Side-chain replacements in an antibody Fv designed against a Microviridae nonstructural protein

The starting design was an antibody Fv modelled against a nonstructural protein from unclassified Microviridae, with loops from both VH and VL resting on the target. The target sequence may represent one domain of that protein.

Target: MTQRAVLAVFDSAVQAYGQPIFVAHVGAGVRSFQDEVQRPAQDNSLHMHSEDYHLSHIADYDEETGAFTVPREGVRVLIRGKDVPKKEHQA

Starting design: VH: EVQLVESGGSVVQPGRALRLSCAASGITFSDYFMYWVRQAPGKGLEWLGYIFNSGGEAYYADSVKGRFTISRDNSKNTLYLQMNSLRIEDTAVYYCAKEGGTPRRFEWYMSVWGQGTTVTVSS VL: QSVLTQPRSVSGSPGQSVTISCTGTSSDSVNMDEISWYQQHPGKAPKFMIYDVSKRASGVPDRFSGSKSGNTASLIISGLQAEDEADYYCSSYTDTYETVFGGGTQLTVL

The two are predicted to dock like this:
């Protein structure tokens, strides 16, 4: 299997997807999204406005042919920014 | 040491509902995706689905989609399997399992398993 | 009706080697480069043994090894011991990111 999942963050304030990422398994992308939502920085809008964002599985990509296809179950939300728990640095 | 302990298995009639629990200890539970796997008597392992570490979306095998719901309560370190409209073929030992990854890196395989809880569906 | 096919049973004598195969029924539908293996003794939970085809889980003896050739993964057990008598399952994920198991192989040590 030479397939990659193509994921993108949807910004509901502007009603658009950001630049896509490619991962071997959707779970890796979910983990990366959670880490970015939890990274405290004032210039990080996923952290500052997490309720406006969600991560979607938007396509599959075949590394052998270069073809993009719609995921078998269609474009779907994997995780919403509002559902990512906030973490504090521990003392 | 990481421990997973399932509970809630019982004997029930077809068409009934049952909720299984999986209590986790020895880890930061909210860091890990969790799985349910079952094994019918004398049969192989059947993956039922998984749930993200945040408790948002869950994914299901076709055999249980629409009847089973996976959820978690990270404040209680507990994973749940809600089983509705139970059928005789749902008779099995039910295991929970932890993803193999680290807190920062997802891995799909199942590094730690519970001991299982037995569900028997019979008239 | 698994997408991963294993022999129903294999056997060997103490001190010998055995190979348990795991073949993808379609190379495009399952990731054969990320095969994992699990050991299950009767009445016990599965135990995680191998990941990424050939990497041993912590605490697994080096007489357990994994390899892959084409669309077939193999679990190789050398220096067989009586305690190796168990069921063995291969596993990976599909093109829809669902986990699948092979049908299992019963190893008998004669």
């Amino acid at each position: 299997m030479t397939q990659r999942a193509v994921l993108a963050v949807f910004d509901s304030a502007v009603q658009a997807y950001g630049q896509p990422i490619f991962v071997a398994h959707v779970g890796a992308g979910v983990r990366s999204f959670q880490d970015e939502v939890q990274r405290p920085a004032q210039d990080n809008s996923l952290h500052m406005h997490s309720e406006d964002y969600h991560l979607s599985h938007i396509a599959d990509y075949d590394e052998e042919t270069g073809a993009f296809t719609v995921p078998r179950e269609g474009v779907r939300v994997l995780i919403r920014g509002k559902d990512v728990p906030k973490k504090e640095h521990q003392a | 040491e990481v421990q997973l302990v399932e509970s809630g298995g019982s004997v029930v009639q077809p068409g009934r509902a049952l909720r299984l629990s999986c209590a986790a200890s020895g880890i930061t539970f909210s860091d890990y995706f969790m799985y349910w796997v079952r094994q019918a008597p004398g049969k192989g392992l059947e993956w039922l689905g998984y749930i993200f570490n945040s408790g948002g979306e869950a994914y299901y095998a076709d055999s249980v989609k629409g009847r089973f719901t996976i959820s978690r309560d990270n404040s209680k370190n507990t994973l749940y399997l809600q089983m509705n409209s139970l059928r005789i073929e749902d008779t099995a030992v039910y295991y929970c399992a932890k993803e193999g990854g680290t807190p920062r890196r997802f891995e799909w395989y199942m590094s730690v398993w519970g001991q299982g809880t037995t569900v028997t569906v019979s008239s | 009706q698994s997408v991963l096919t294993q022999p129903r049973s294999v056997s060997g004598s103490p001190g010998q080697s055995v190979t348990i195969s795991c073949t993808g029924t379609s190379s495009d539908s399952v990731n054969m480069d990320e095969i994992s293996w699990y050991q299950q003794h009767p009445g016990k939970a599965p135990k995680f043994m191998i990941y990424d085809v050939s990497k041993r889980a912590s605490g697994v003896p080096d007489r357990f090894s994994g390899s892959k050739s084409g669309n077939t993964a193999s679990l190789i057990i050398s220096g067989l011991q009586a305690e190796d008598e168990a069921d063995y399952y291969c596993s990976s994920y599909t093109d829809t990111y669902e986990t699948v198991f092979g049908g299992g192989t019963q190893l008998t040590v004669l």

All structures and outcomes here were predicted by computation, and none was checked by experiment. Residues are numbered sequentially along each chain, not by an antibody scheme. Binder residues carry the label VH or VL, and unlabelled residues belong to the target.

VH gathered around target R31, which formed a salt bridge with VH E99. Nearby, VH F33, VH F52 and VH F106 covered a surface running from target H25 along a helix and across to L78 and I79. VL lay over the target's N-terminal end and extended to R72. Each candidate was built on the best design so far, called the template, and compared with it.

The first candidate combined VH F52→W with VH R104→N. The phenylalanine had rested against target V30, L78 and I79, and the arginine had formed a salt bridge with D35. As long as both replacements were included, the binder was predicted to underperform the template. It adopted a different pose, with the tryptophan against V77, L78 and R80 and the asparagine making a backbone hydrogen bond with Q38. Either the bulkier ring or the lost charge pair could have been responsible, and neither replacement was kept.

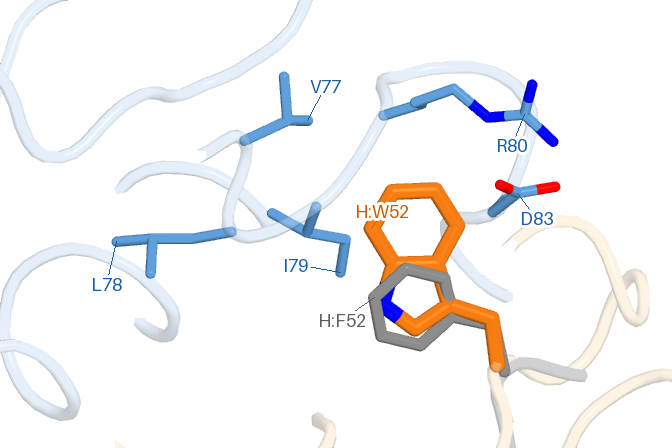
VH F52→W near target V77, L78, I79 and R80, with the old binder laid onto the new pose; the old side chain is gray, the new one orange and the target's residues blue. Dashes in these pictures mark polar contacts in a single prediction; only those that persist from model to model count as bonds in the text.

The second candidate carried VH F33→H and VL D95→N. The phenylalanine had covered target G27 and V30, and the aspartate had made a backbone hydrogen bond with Q3. Grafting the pair onto the template loosened its predicted grip. The pose changed: the histidine found no lasting partner, while the asparagine hydrogen-bonded to the backbone of A24 and V26. A polar ring may have suited the nonpolar helix face poorly, though its effect could not be separated from the other change.

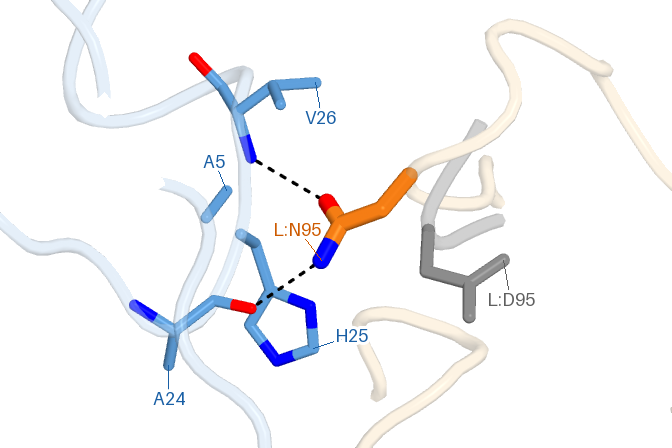
VL D95→N near target A5, A24, H25 and V26, with the old binder laid onto the new pose.

Next came VH Y59→F and VL Y93→E. The VH tyrosine had leaned on target R76, and the VL tyrosine on M1 and H25. Against the target, these replacements made for a worse binder in the model. The phenylalanine still met R76 and also reached L78, whereas the glutamate hydrogen-bonded to H25 but gave up M1. The backbone bond between VL S27 and M1 also disappeared, so a poorer hold on the N-terminus was one plausible cost.

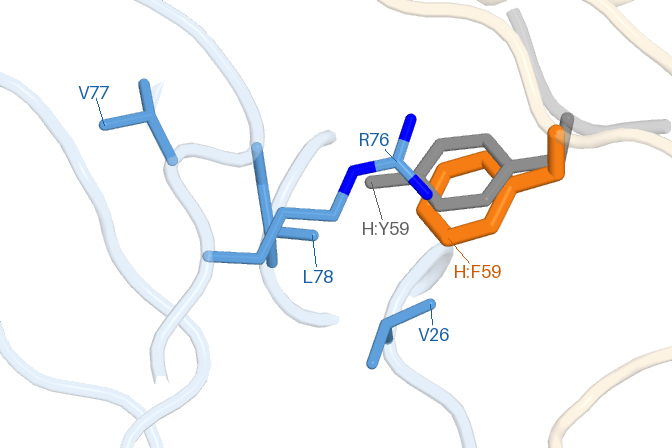
VH Y59→F beside target V26, R76, V77 and L78.

The fourth candidate joined VH F106→Y to VL V30→W. The phenylalanine, in CDR-H3, had sat against target H25, G27 and A28, while the valine had only grazed M1. This pair weakened predicted affinity severely. The complex could not be placed reliably, so there were no new contacts to interpret. Both replacements added bulk, but crowding remained only a guess.

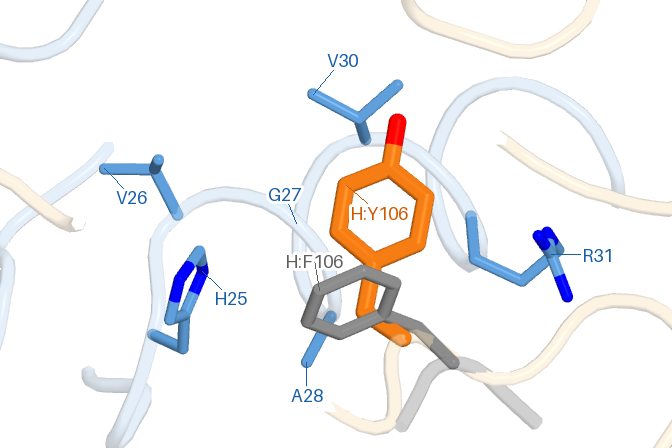
VH F106→Y near target H25, G27, A28 and R31, with the variant laid onto the earlier design's pose.

The fifth candidate, also built on the starting design, carried VH D31→N and VL Y97→W. The aspartate had made a backbone hydrogen bond with target R31 and a salt bridge with K87. The tyrosine had nestled among A5, H25, V26 and H57, hydrogen-bonding to Q3, D60 and the A5 backbone. This variant was predicted to engage the target more strongly than the template did, and it became the new template. The asparagine kept the R31 bond without the salt bridge. The tryptophan still hydrogen-bonded to D60 and spread over M1, Q3 to A5 and A24 to V26. Elsewhere, VH E57 and VH A58 engaged R76, although VH P103 and VL D95 lost backbone bonds. The indole's broad surface and hydrogen-bond donor plausibly helped, but neither replacement was tried alone.

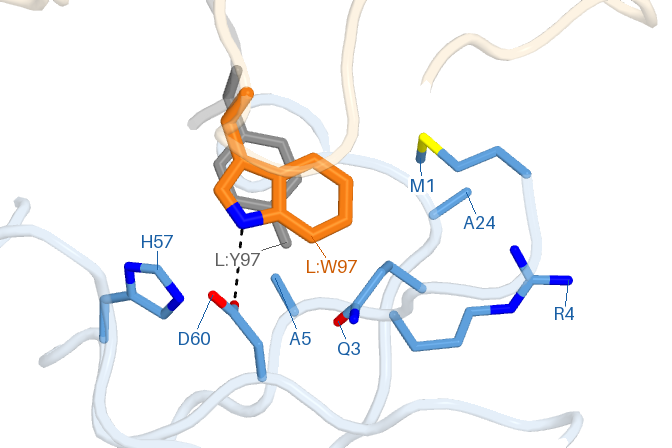
VL Y97→W among target M1, Q3, R4, A5, A24, H57 and D60.

The sixth candidate introduced VH Y32→H and VH E99→I. The tyrosine had brushed target R31, and the glutamate had formed a salt bridge with it. With these two included, the binder was expected to fall short of the template. Neither new side chain held a stable contact, and VH T102 lost its backbone bond with R31. Leaving that arginine without its negative partner was the likeliest cost.

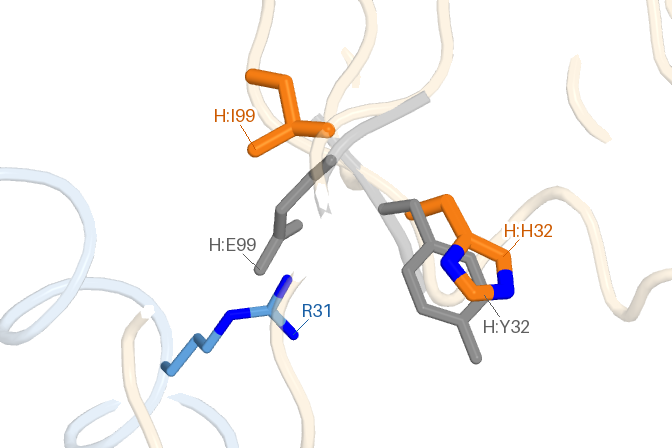
VH E99→I and VH Y32→H beside target R31.

The seventh candidate paired VH S30→G with VH E99→F. The serine had made no consistent contact, while the glutamate had paired with target R31. Grafting these onto the template greatly loosened its modelled grip. The pose changed, and neither new residue settled against the target. Phenylalanine, like isoleucine, could not balance the arginine's charge, although extra loop flexibility from glycine may also have mattered.

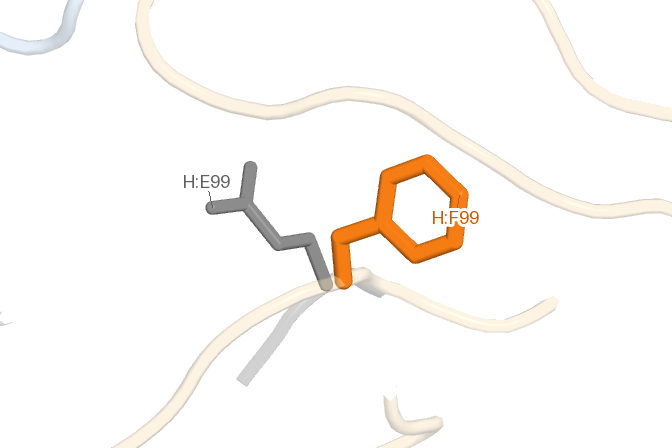
VH E99→F with the old binder laid onto the new pose and no target residue near enough to draw.

The eighth candidate carried VH T28→K and VL S29→L. The threonine had lacked a regular target partner, and the serine had just reached M1. Against the target, the pair made for a poorer predicted binder. The lysine found no partner either, and the leucine only skimmed M1 and R72. VL D95 and VL W97 gained contacts, but VH E57 lost R76 and L78, and VH S54 lost I79. The replaced residues' own contacts did not explain the result.

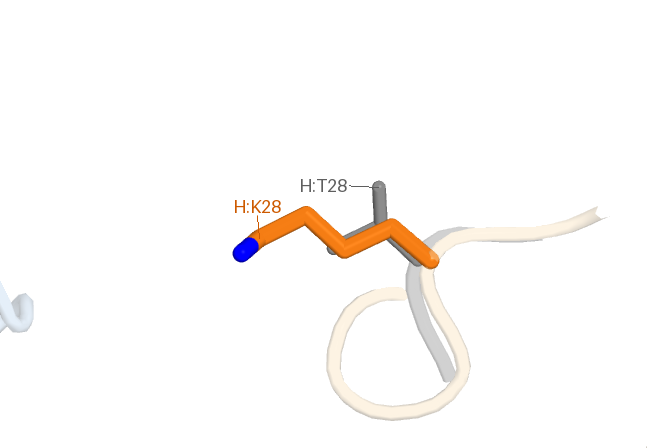
VH T28→K with the old binder laid onto the new pose and no target residue within drawing range.

The ninth candidate combined VH F106→I with VL S27→L. In the template, the phenylalanine had touched target H25, G27, A28 and R31, and the serine had made glancing contact with M1. Computed affinity fell sharply with this pair, and no dependable pose emerged. Isoleucine branches close to the backbone and might have disturbed CDR-H3, but the VL change could equally have contributed.

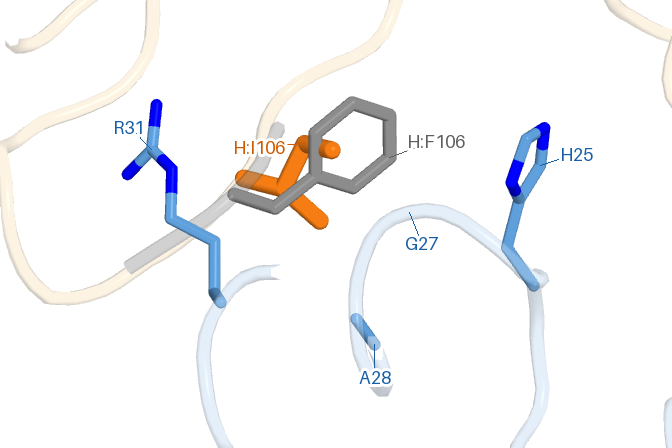
VH F106→I beside target H25, G27, A28 and R31.

The tenth candidate carried VH E57→F and VH F106→L. The glutamate had formed a salt bridge with target R76 and lain against L78, while the phenylalanine had covered H25, G27, A28 and R31. This variant was predicted to engage the target far less strongly than the template did. Again the model offered no trustworthy arrangement. Altering two contact sites at once may have removed too much support, and the template stayed as it was.

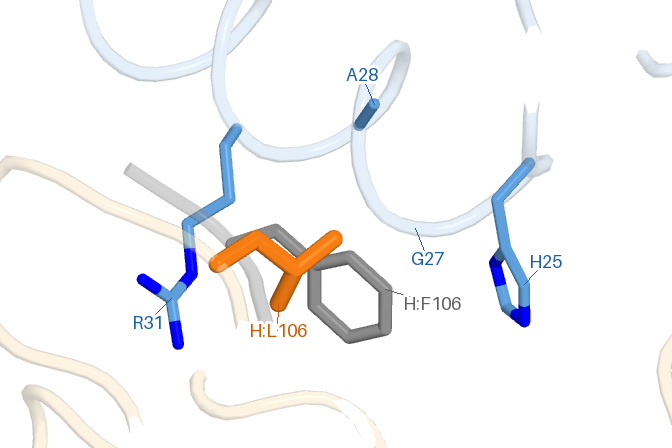
VH F106→L beside target H25, G27, A28 and R31.

The eleventh candidate had a single replacement, VL T94→W, at a CDR-L3 position that had scarcely reached target M1. As long as it was included, the binder was predicted to outbind the template, and it was carried forward. The tryptophan lay against R72, and neighboring VL D95 gained a salt bridge to that arginine, while also coming near the like-charged D60. Contacts around R31 were reshuffled, and VL Y93 lost a hydrogen bond to A24. The gain belonged to this replacement, probably because an aromatic face suits arginine's flat, positive end.

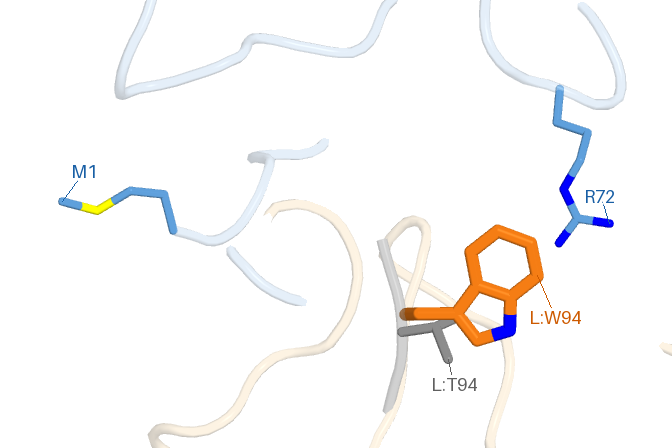
VL T94→W near target M1 and R72.

The twelfth candidate combined VH S54→Y with VH F106→P. The serine had lightly touched target Q34, I79 and D83, and the phenylalanine had rested on H25, G27 and A28. Grafting both onto the template improved its predicted grip, and this candidate became the template. The tyrosine reached across Q34, V84 and P85 and hydrogen-bonded to Q38, while the proline met R31. VH E57 exchanged its salt bridge with R76 for a backbone hydrogen bond and gained V77. Tyrosine may have filled space that serine could not, and proline may have steadied the loop, but their shares were unknown. Evidently an aromatic ring at VH 106 was dispensable in this setting.

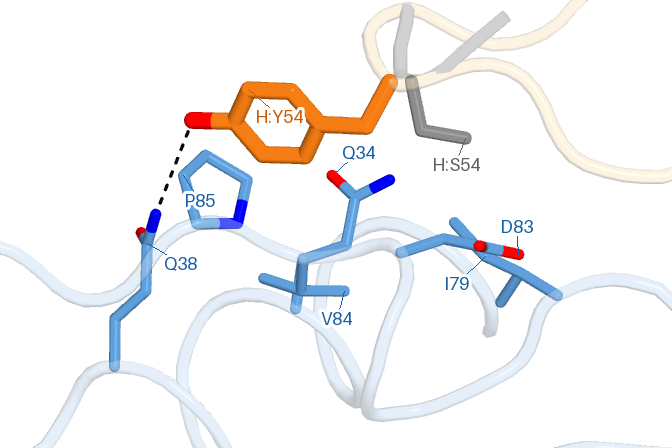
VH S54→Y among target Q34, Q38, I79, D83, V84 and P85.

The thirteenth candidate carried only VL Y93→D, replacing a ring that had spanned target M1, A24 and H25. Against the target, this made for a weaker binder in the prediction. The aspartate retained only H25, and across the interface VH E57 lost contacts along R76 to L78. The short, charged side chain probably could not cover the same surface, and a new hydrogen bond from VL S29 to Q3 did not make up the difference.

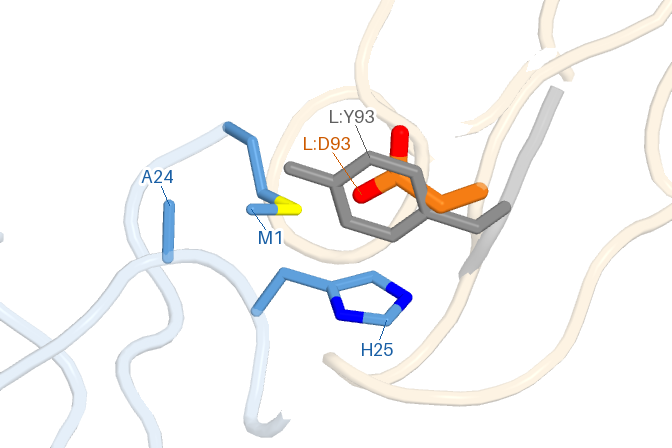
VL Y93→D beside target M1, A24 and H25.

The fourteenth candidate carried VL Y93→L, again replacing the tyrosine against target M1, A24 and H25. This replacement cut predicted affinity steeply. Leucine kept M1 and H25 but lost A24, and VH E57 gave up its backbone bonds with R76 and L78 while regaining the salt bridge. Together with the glutamate and aspartate results, this suggested that the site favored tyrosine's shape and reach, which nonpolar character alone could not replace. The contacts did not reveal why leucine fared worse than aspartate.

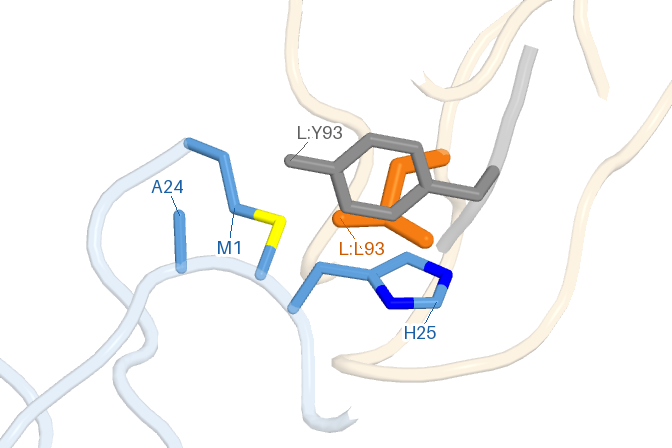
VL Y93→L beside target M1, A24 and H25.

The fifteenth candidate carried VL D95→E. The aspartate had hydrogen-bonded to target Q3 and formed a salt bridge with R72, while sitting close to the negative D60. This variant was predicted to engage the target less strongly than the template did. Glutamate kept the salt bridge and moved clear of D60, but lost the Q3 bond, and VH E57 lost V77. With the charge unchanged, the extra length seemed to fit the space between Q3 and R72 less well.

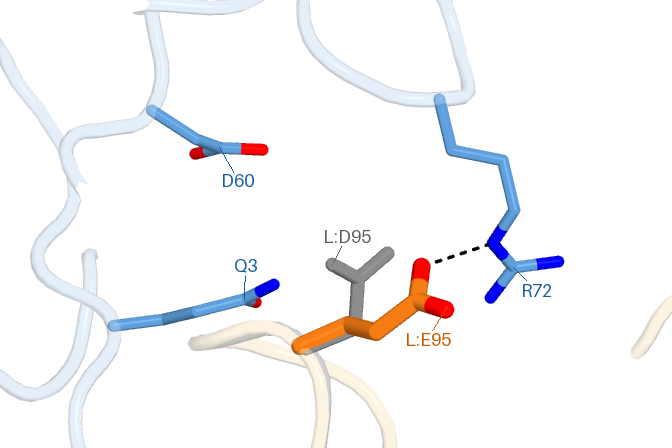
VL D95→E near target Q3, D60 and R72.

The best design overall was the twelfth candidate, which carried VH D31→N, VH S54→Y, VH F106→P, VL T94→W and VL Y97→W. It was predicted to bind far better than the starting design, with a confidently modelled interface.

Final design: VH: EVQLVESGGSVVQPGRALRLSCAASGITFSNYFMYWVRQAPGKGLEWLGYIFNYGGEAYYADSVKGRFTISRDNSKNTLYLQMNSLRIEDTAVYYCAKEGGTPRRPEWYMSVWGQGTTVTVSS VL: QSVLTQPRSVSGSPGQSVTISCTGTSSDSVNMDEISWYQQHPGKAPKFMIYDVSKRASGVPDRFSGSKSGNTASLIISGLQAEDEADYYCSSYWDTWETVFGGGTQLTVL

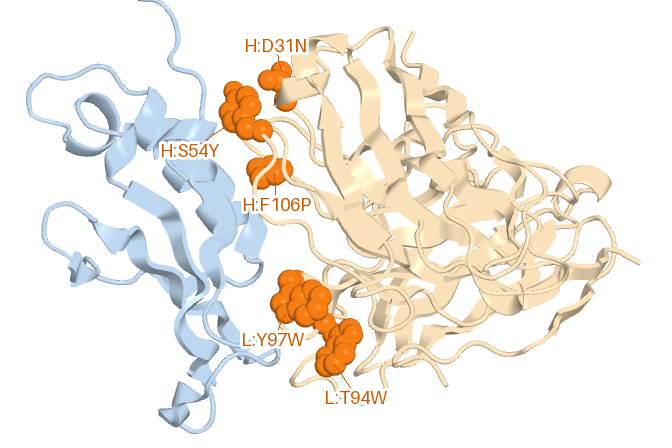
The whole final complex, with the target pale blue, the binder pale orange and the side chains that differ from the start as orange spheres.

On the VL side, the predictions favored an aromatic-rich CDR-L3. The clearest evidence came from single replacements, which supported tyrosine at VL 93 over target M1, A24 and H25, tryptophan at VL 94 against R72, and the short acid aspartate at VL 95 between Q3 and R72. Tryptophan at VL 97 was favored together with VH N31. In the final model it lay against V26, R72 and E73, with VL T96 covering Q3 to A5, so its original contacts were not a fixed requirement.

On the VH side, the predictions favored keeping an acid at VH 99 opposite target R31 and phenylalanines at VH 33 and VH 52 along the helix. They also favored tyrosine at VH 54 reaching Q38, V84 and P85, paired with proline at VH 106. VH E57 to VH Y59 ran along the R76 to L78 strand, and VH W108 covered H25, G27 and A28. These preferences were less certain, because every VH replacement came with a second change. The predictions argued against acids or leucine at VL 93 and a longer acid at VL 95, and more tentatively against nonpolar residues at VH 99 and tyrosine, isoleucine or leucine at VH 106.